Reading a nanobody interface on an arrestin-like domain

The target, an arrestin-like N-terminal domain-containing protein from Mucoraceae: MKITSPTNDQSVRAGEKILIKYVMQPLVFKGTSNGYAKSLKINFHKRTGDQKQGFLENIYPSCPVTAQNDKYKAHSYYWTVPEGTAPGSYAFDFVEVVQLRRQQMTVEETVKVNVVD
The starting binder, a nanobody: DVQLVESGGGLVQPGGSLRLSCAASGRTISTYSMGWFRQAPGKEREFVVAIPGGGPALDAVSLEGRFTISRDNAKNTVYLQINSLRPEDTAVYYCASLQRGKGYISKTSDYYNYWGQGTLVTVSS

The two are predicted to dock like this:
């Protein structure tokens, strides 16, 4: 998976409708596909410095994935920053469950944003 | 109390290969998720490859297929193999350890608890 929006350190405002965009890609090891994305969840939460400060909202508890013939299919969703969101450092967690040959694995990637006035 | 020491960096030509080592001390790394990150001058730290704790090299997730990671539990050491080197691979390469290891990796540097000092890789034209 490759996250294309939001971008790291992007500024957003409470009440702003933002684009969430990602591209699903097959997992590759030494030129051969090793697995596929089984599920994707996207969470939004407040941060303090480099630490995760808890869970504010689960935006998409089950995001669409296309793991077979669509190597580079883009997925786009609009999401509105809650009106009451205080200014500060926040993050989107993209939590991907990957199906491997013998087990499942969780792969997390976080995109930092700043909520501004 | 975990210490990570990278080695094996240096000057290489484009198209070459390089193997970096990350020797760990203080704790056994076999159950930790281990990752490699890199930082080019003026750029943010970028994910290269990670291997989940207790998992084989086949369970690794990499930026590109030319990056491979392996773990030698007897030597308490993690290796990064970089093939088909390009000038854009010029960076300081960091080894990192993630407390939450089993069945989990992160592509985000913020969640890694222990870091080495880095080893410089220069790919000259």
């Amino acid at each position: 998976m490759k996250i294309t929006s939001p971008t790291n350190d992007q500024s957003v405002r409470a009440g702003e409708k933002i684009l969430i965009k990602y591209v699903m890609q097959p997992l590759v090891f030494k030129g051969t596909s090793n697995g596929y994305a089984k599920s994707l969840k996207i969470n939004f939460h407040k941060r303090t410095g480099d630490q995760k400060q808890g869970f504010l909202e689960n935006i998409y508890p089950s995001c669409p994935v296309t793991a077979q013939n669509d190597k580079y299919k883009a997925h786009s969703y609009y999401w509105t920053v809650p009106e009451g969101t205080a200014p500060g450092s926040y993050a989107f967690d993209f939590v991907e469950v990957v199906q491997l040959r013998r087990q499942q694995m969780t792969v997390e990637e976080t995109v930092k944003v700043n909520v501004v006035d | 109390d975990v210490q990570l020491v990278e080695s094996g960096g240096g000057l290489v030509q484009p198209g070459g290969s390089l193997r970096l080592s990350c020797a760990a001390s203080g704790r056994t790394i076999s159950t930790y998720s281990m990752g490699w990150f890199r930082q080019a001058p003026g750029k943010e730290r970028e994910f290269v490859v990670a291997i989940p704790g207790g998992g084989p090299a086949l369970d690794a997730v990499s930026l590109e297929g030319r990056f491979t990671i392996s773990r030698d539990n007897a030597k308490n050491t993690v290796y990064l193999q970089i093939n088909s080197l390009r000038p854009e691979d010029t960076a300081v390469y960091y080894c990192a350890s993630l407390q939450r290891g089993k069945g989990y990796i992160s592509k985000t540097s913020d969640y890694y608890n222990y870091w080495g000092q880095g080893t410089l890789v220069t790919v000259s034209s």

Both chains are numbered straight through from the first residue shown. Structures and verdicts on binding alike are computed here, not measured.

Where does the binder sit? Mostly on target strand residues Gln104 to Thr110, with Arg47 and Lys112 close by and the loop residues Asn8, Leu100 and Gln103 at the edges. The site mixes charges: Arg47 and Lys112 are positive, Glu108 and Glu109 negative. The binder's third loop, CDR3, does most of the work. In the model, its Gly103, Ile105 and Lys107 make backbone hydrogen bonds with target Thr106 and Glu108, while side chains from Tyr104 to Tyr111 reach the surface around them. From CDR2, Pro52 packs on Met105 and Asp59 meets Leu100 and Gln103. Each candidate below carries two swaps and is compared with the parent, the best design so far.

1. Q: Two binder loops change at once: Ala57→Leu in CDR2 and Tyr104→Gly in CDR3. What happens to predicted binding?
A: A large predicted loss, so the parent stays. In the parent, Tyr104 packs on target Thr106 and Glu108 and hydrogen-bonds to Glu108, while Ala57 has no steady contact. The candidate cannot be placed with confidence, so it offers no new contacts to read. Glycine has no side chain to replace the tyrosine's contacts, which probably hurts, though Leu57 may share the blame.

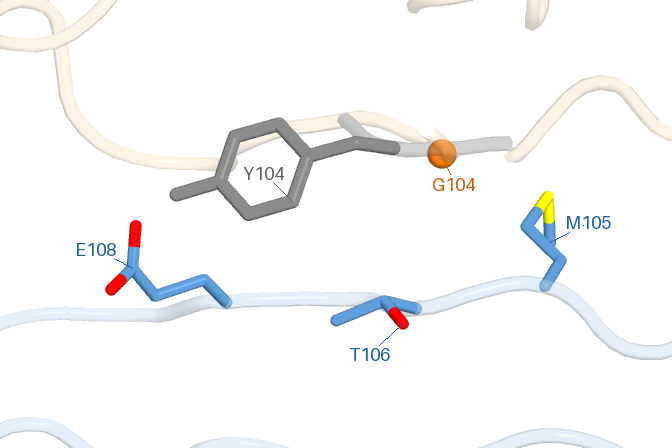
Close-up of the binder swap Tyr104→Gly, with the old side chain in gray, the new residue in orange and target Met105, Thr106 and Glu108 in blue. Throughout, dashed lines are the polar contacts of just the one model drawn; the text goes by what most predictions agree on, which may be fewer bonds.

2. Q: Now Asp59→Glu in CDR2 joins Tyr111→Trp near the end of CDR3. Does the extra size help?
A: The pair is predicted to be deleterious, and the parent is kept. Asp59 packs on target Leu100 and hydrogen-bonds to Gln103; Glu59 holds neither contact. Tyr111 hydrogen-bonds to Arg47 and Thr110 and packs on Thr110, whereas Trp111 packs on Lys52 instead. A new Ser106 bond to Glu108 does not make up the difference. Tryptophan lacks tyrosine's hydroxyl, a likely part of the cost.

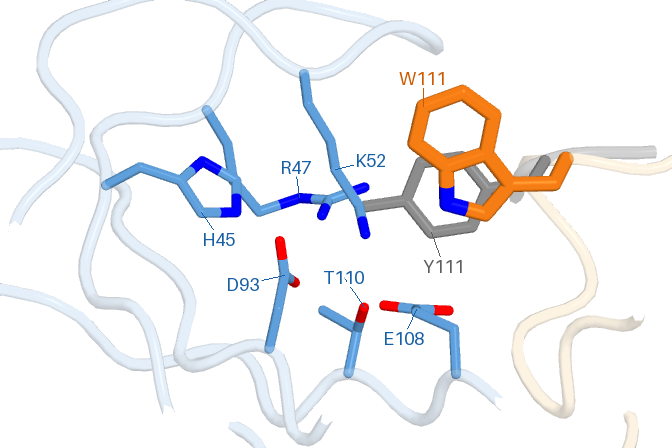
Close-up of the binder swap Tyr111→Trp near target Arg47, Lys52, Glu108 and Thr110.

3. Q: What if Thr108→Arg and Asp110→Asn, both in CDR3, shift the loop's charge upward?
A: The candidate is far inferior by the score and is dropped. In the parent, Thr108 packs on target Thr110 and hydrogen-bonds to its backbone, and Asp110 forms a salt bridge with Arg47, despite lying near the like-charged Asp50. No confident placement emerges for the new pair. Asparagine carries no charge to pair with Arg47, one plausible reason, but the two swaps cannot be separated.

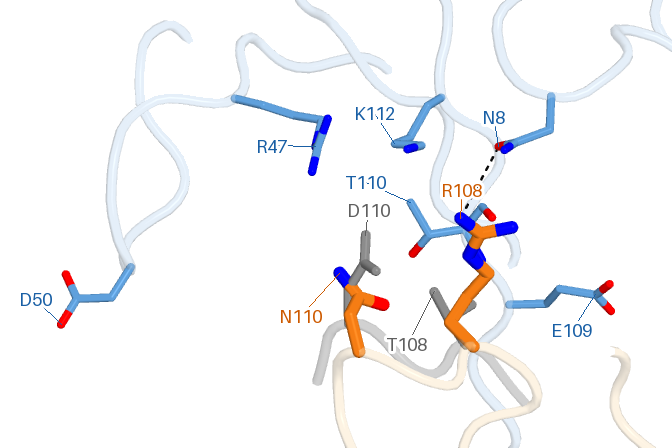
Close-up of the binder swaps Thr108→Arg and Asp110→Asn near target Arg47, Asp50, Thr110 and Lys112.

4. Q: Gly103→Glu gives CDR3 a charged side chain, and Ser106→Tyr gives it a large aromatic one. Better or worse?
A: Worse: this is expected to be a weaker binder, and the parent holds. Residue 103 keeps its backbone pairing with target Thr106, but the glutamate side chain adds no contact. Tyr106 packs on Glu108 where Ser106 had hydrogen-bonded to that residue's backbone. Elsewhere, Asp59 loses Leu100 and Gln103, and Tyr111 loses its bond to Thr110. The larger side chains may fit poorly here, though the contacts do not show which one matters more.

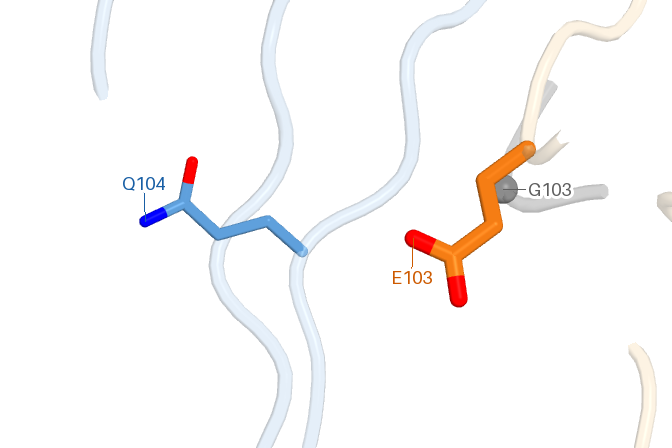
Close-up of the binder swap Gly103→Glu beside target Gln104.

5. Q: Next come neighbors in CDR3: Asp110→Glu, which keeps the negative charge, and Tyr111→Lys, which brings a positive one. How does the pair fare?
A: A predicted gain, and this candidate becomes the new parent. The salt bridge moves from target Arg47 to Lys112 as Asp110 becomes Glu110. Lys111 gives up Tyr111's bonds to Arg47 and Thr110 and its packing, keeping only light contact with Glu108 and Thr110. Meanwhile Ser106 and Thr108 gain hydrogen bonds to Glu108, and Tyr104 loses its own. A positive side chain near Glu108 is plausibly favorable, but the pair shares the credit.

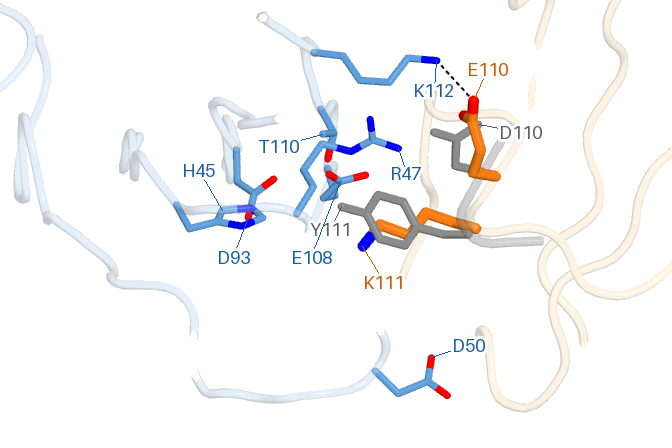
Close-up of the binder swaps Asp110→Glu and Tyr111→Lys near target Arg47, Asp50, Glu108 and Lys112.

6. Q: With this new parent, Gly103→Glu returns, now beside Tyr104→Leu. Is the result different in this company?
A: No, the pair is predicted to be harmful, and the parent remains. Glu103 again keeps only the backbone pairing with target Thr106. Tyr104 had packed on both Thr106 and Glu108; Leu104 reaches Thr106 alone. A smaller side chain without an aromatic ring probably covers less of the strand, though Glu103 may also contribute.

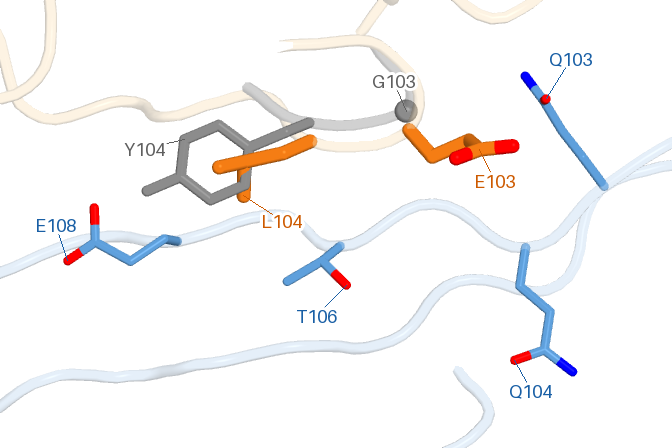
Close-up of the binder swaps Gly103→Glu and Tyr104→Leu near target Gln103, Gln104, Thr106 and Glu108.

7. Q: Two more CDR3 positions: Tyr104→His and Lys107→Asn. Can smaller polar side chains stand in?
A: Not by this prediction, which is a large loss; the parent is retained. His104 keeps target Thr106 but not Glu108. Lys107 had paired with Glu108 through its backbone, bonded to the backbone of Met1, and packed on Val107 and Glu109. Asn107 keeps the Glu109 packing and gains a bond to the Thr110 backbone, but loses the rest. Bonds from Ser106 and Thr108 vanish too, while Lys111 gains a salt bridge with Glu108. Asparagine is shorter and uncharged, which probably suits this acidic stretch less well.

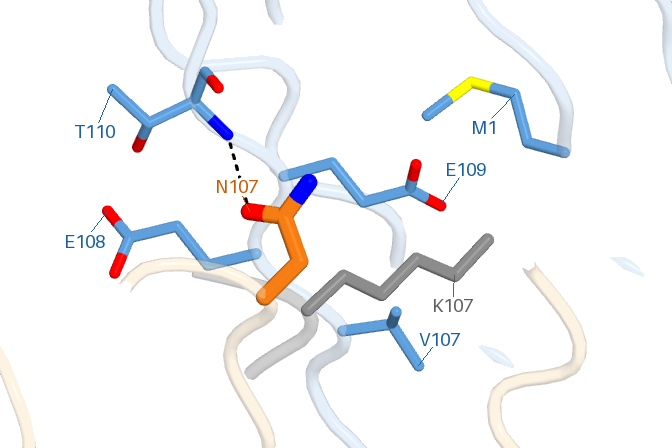
Close-up of the binder swap Lys107→Asn near target Met1, Val107, Glu108, Glu109 and Thr110.

8. Q: Asp59→Glu is back, this time with Tyr104→Leu. What should one expect?
A: The score places it below the parent, which carries on. Glu59 leaves target Leu100 and Gln103 and packs on Lys30 instead. Leu104 once more covers Thr106 but not Glu108. Glutamate is one carbon longer than aspartate, enough to redirect its acid group, so either swap could account for the loss.

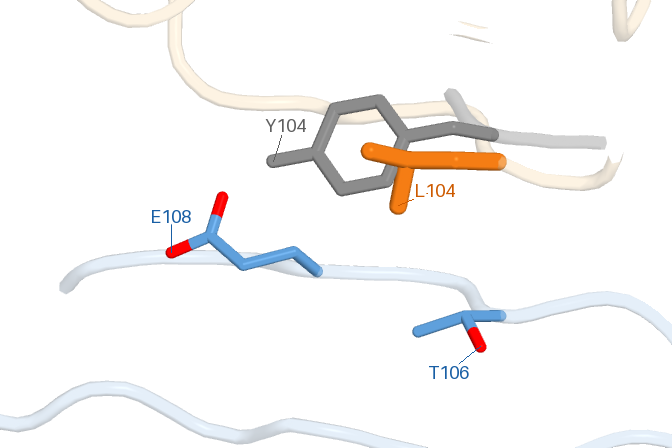
Close-up of the binder swap Tyr104→Leu near target Thr106 and Glu108.

9. Q: Leu58→Arg in CDR2 is paired with Tyr104→Ile in CDR3. Which way does the balance tip?
A: Neither way: the pair is predicted to be neutral, and the parent is not replaced. Residue 58 keeps its backbone hydrogen bond to target Asn34, and Arg58 also packs on Phe29. Ile104 touches Thr106 only lightly, where Tyr104 had packed on Thr106 and Glu108. The new contact at Phe29 may offset what is lost at 104, but the pair cannot prove it.

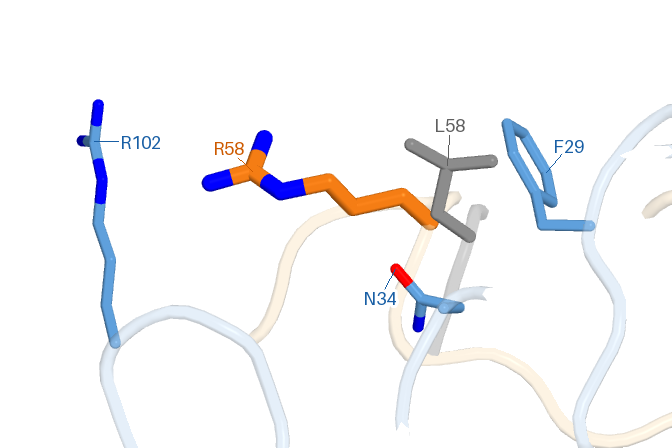
Close-up of the binder swap Leu58→Arg near target Phe29, Asn34 and Arg102.

10. Q: Ile105→Val and Thr108→Ala each trim a CDR3 side chain. Is so little trimming harmless?
A: It is expected to be a weaker binder, so the parent stands. Val105 keeps the backbone pairing with target Thr106 and Glu108 and the packing on Val107, but loses Met105. Ala108 lightly touches Glu108 and Thr110, without Thr108's hydrogen bonds to either. Glu110 also loses Lys112. New bonds from Tyr104, Lys107 and Lys111 to the two glutamates do not rescue the score. Alanine has no hydroxyl to bond with, a likely contributor.

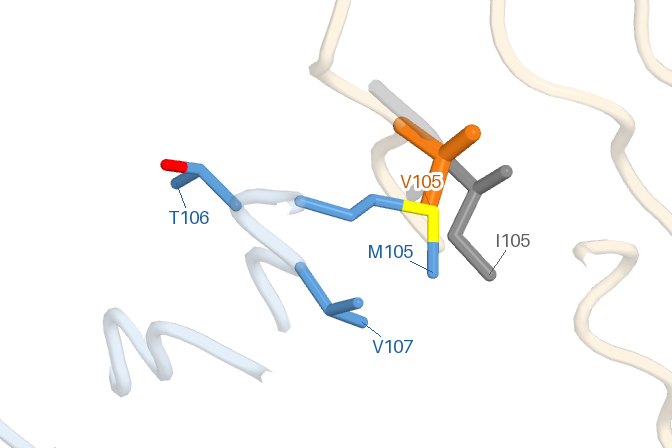
Close-up of the binder swap Ile105→Val near target Met105, Thr106 and Val107.

11. Q: Asp59→Asn removes a charge in CDR2, and Thr108→Tyr puts an aromatic ring in CDR3. Do new contacts repay the old?
A: No; the predicted loss is large, and the parent is unchanged. Asn59 holds neither target Leu100 nor Gln103. Tyr108 gains a hydrogen bond to Arg47 and packs on Thr110 and Lys112, but gives up Thr108's bonds to Glu108 and the Thr110 backbone. The whole binder shifts in the model. Tyrosine's bulk may force that shift, though Asn59 could play a part.

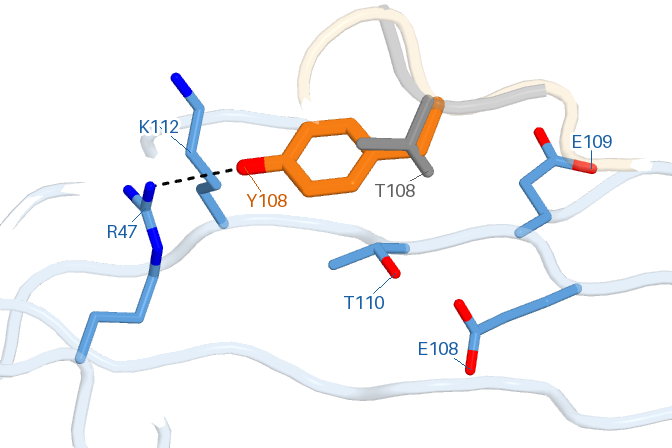
Close-up of the binder swap Thr108→Tyr near target Arg47, Glu108, Thr110 and Lys112.

12. Q: Ile105→Met keeps a greasy side chain, while Lys111→Asp reverses a charge. How does this candidate compare?
A: It is predicted to be strongly deleterious, leaving the parent in place. Ile105 packs on target Met105 and Val107 and pairs through its backbone with Thr106 and Glu108; Lys111 lightly touches Glu108 and Thr110. No trustworthy placement is found for the candidate. A negative Asp111 near Glu108 would probably repel it, but the share due to Met105 in the binder is unknown.

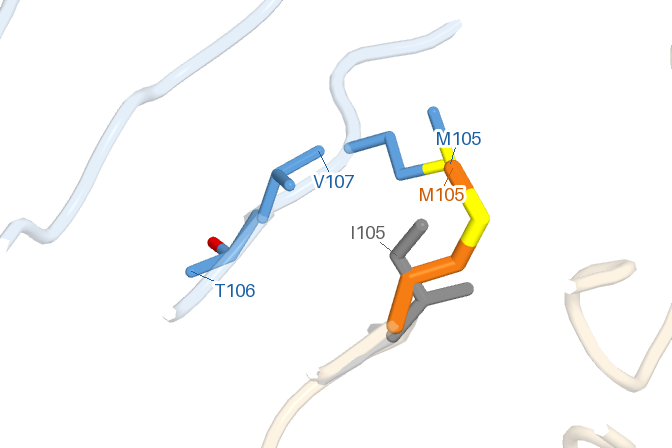
Close-up of the binder swap Ile105→Met, laid onto the earlier design's pose, near target Met105, Thr106 and Val107.

13. Q: Tyr32→Phe in CDR1 removes a hydroxyl, and Gly103→Tyr in CDR3 adds a whole aromatic side chain. Does the pair help?
A: It does: the candidate is superior by the score and becomes the new parent. Tyr103 packs on target Leu100, Gln103 and Met105 while keeping the backbone pairing with Thr106. Asp59 loses its bond to Gln103. Residue 32 has no steady target contact before or after, so the contacts point to Tyr103, whose broad aromatic ring likely covers surface that glycine left bare. That remains an inference, as the swaps came together.

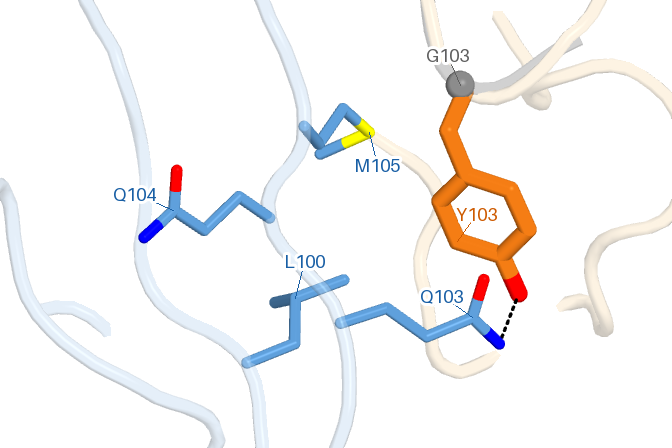
Close-up of the binder swap Gly103→Tyr near target Leu100, Gln103, Gln104 and Met105.

14. Q: Gly54→Ala in CDR2 and Thr108→Ser in CDR3 are both tiny changes. Does binding notice?
A: Yes, with a predicted loss; the parent is kept. Residue 54 has no steady contact in either form. Ser108 keeps the hydrogen bond to the backbone of target Thr110, but loses the bond to Glu108 and the packing on Thr110. Ser106 gains a bond to the Glu108 backbone. Serine lacks threonine's methyl group, which may explain the lost packing.

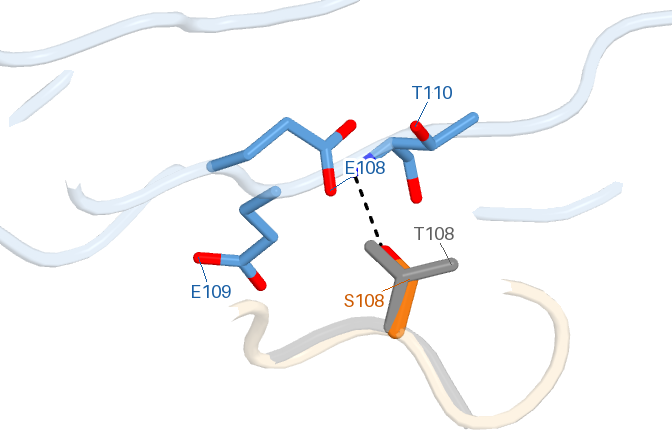
Close-up of the binder swap Thr108→Ser near target Glu108, Glu109 and Thr110.

15. Q: Ser106→His and Thr108→Val replace two hydroxyl side chains in CDR3. Can packing take over from hydrogen bonds?
A: Apparently not: the pair is inferior by the score, and the parent survives. His106 packs on target Glu108 and Glu109 instead of bonding to Glu108. Val108 still packs on Thr110, but its hydrogen bonds are gone. The binder shifts, and Glu44 loses Asn8 while Asp59 and Tyr103 lose Leu100. Valine is close to threonine in size but has no hydroxyl, which fits the lost bonds.

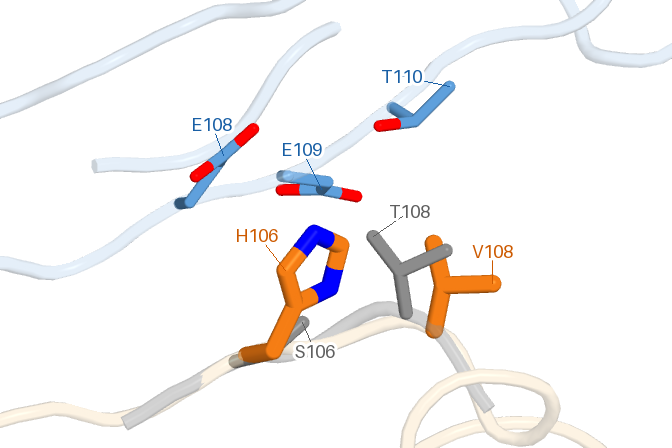
Close-up of the binder swaps Ser106→His and Thr108→Val near target Glu108, Glu109 and Thr110.

The overall best is therefore the candidate with Tyr32→Phe and Gly103→Tyr, built on the earlier Asp110→Glu and Tyr111→Lys. It is predicted to be a far stronger binder than the start, with moderate confidence in its modelled interface.

The final binder: DVQLVESGGGLVQPGGSLRLSCAASGRTISTFSMGWFRQAPGKEREFVVAIPGGGPALDAVSLEGRFTISRDNAKNTVYLQINSLRPEDTAVYYCASLQRGKYYISKTSEKYNYWGQGTLVTVSS

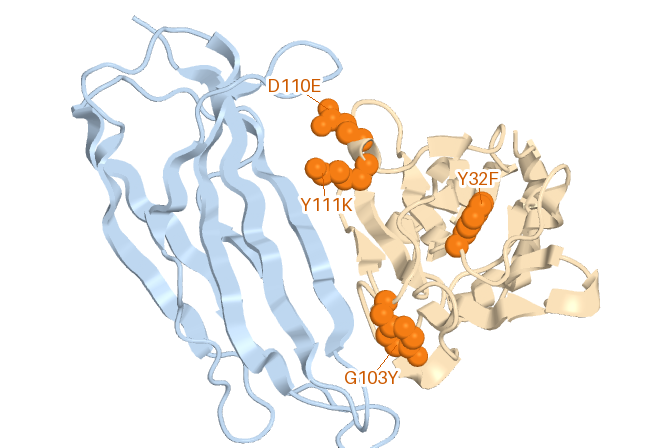
The whole final complex, with the target in pale blue, the binder in pale orange and the side chains that differ from the start as orange spheres.

So what does this target want from a binder? The predictions favor a CDR3 that pairs with the target strand through its backbone at 103, 105 and 107 and fills the surface with fitted side chains. At 103 they favor a broad aromatic, Tyr, over Gly; Glu there appears only in losing pairs. At 104, Tyr is the safest choice: Gly, Leu and His all sit in weaker candidates, though Ile beside Arg58 is neutral. At 105, Ile looks better than Val or Met. At 106, small Ser outdoes Tyr and His, and at 107 Lys suits the acidic strand better than Asn.

Position 108 looks especially demanding. Thr combines a hydroxyl with a little packing, and Arg, Ala, Tyr, Ser and Val all appear in losing pairs. At 110, a negative side chain is favored opposite Arg47 and Lys112, so avoid neutral Asn. At 111, Lys is favored near Glu108, while Trp and especially Asp look like poor choices. In CDR2, keep Asp59, since neither Glu nor Asn holds its contacts with Leu100 and Gln103. Because every swap came in a pair, these preferences are guides, not isolated effects.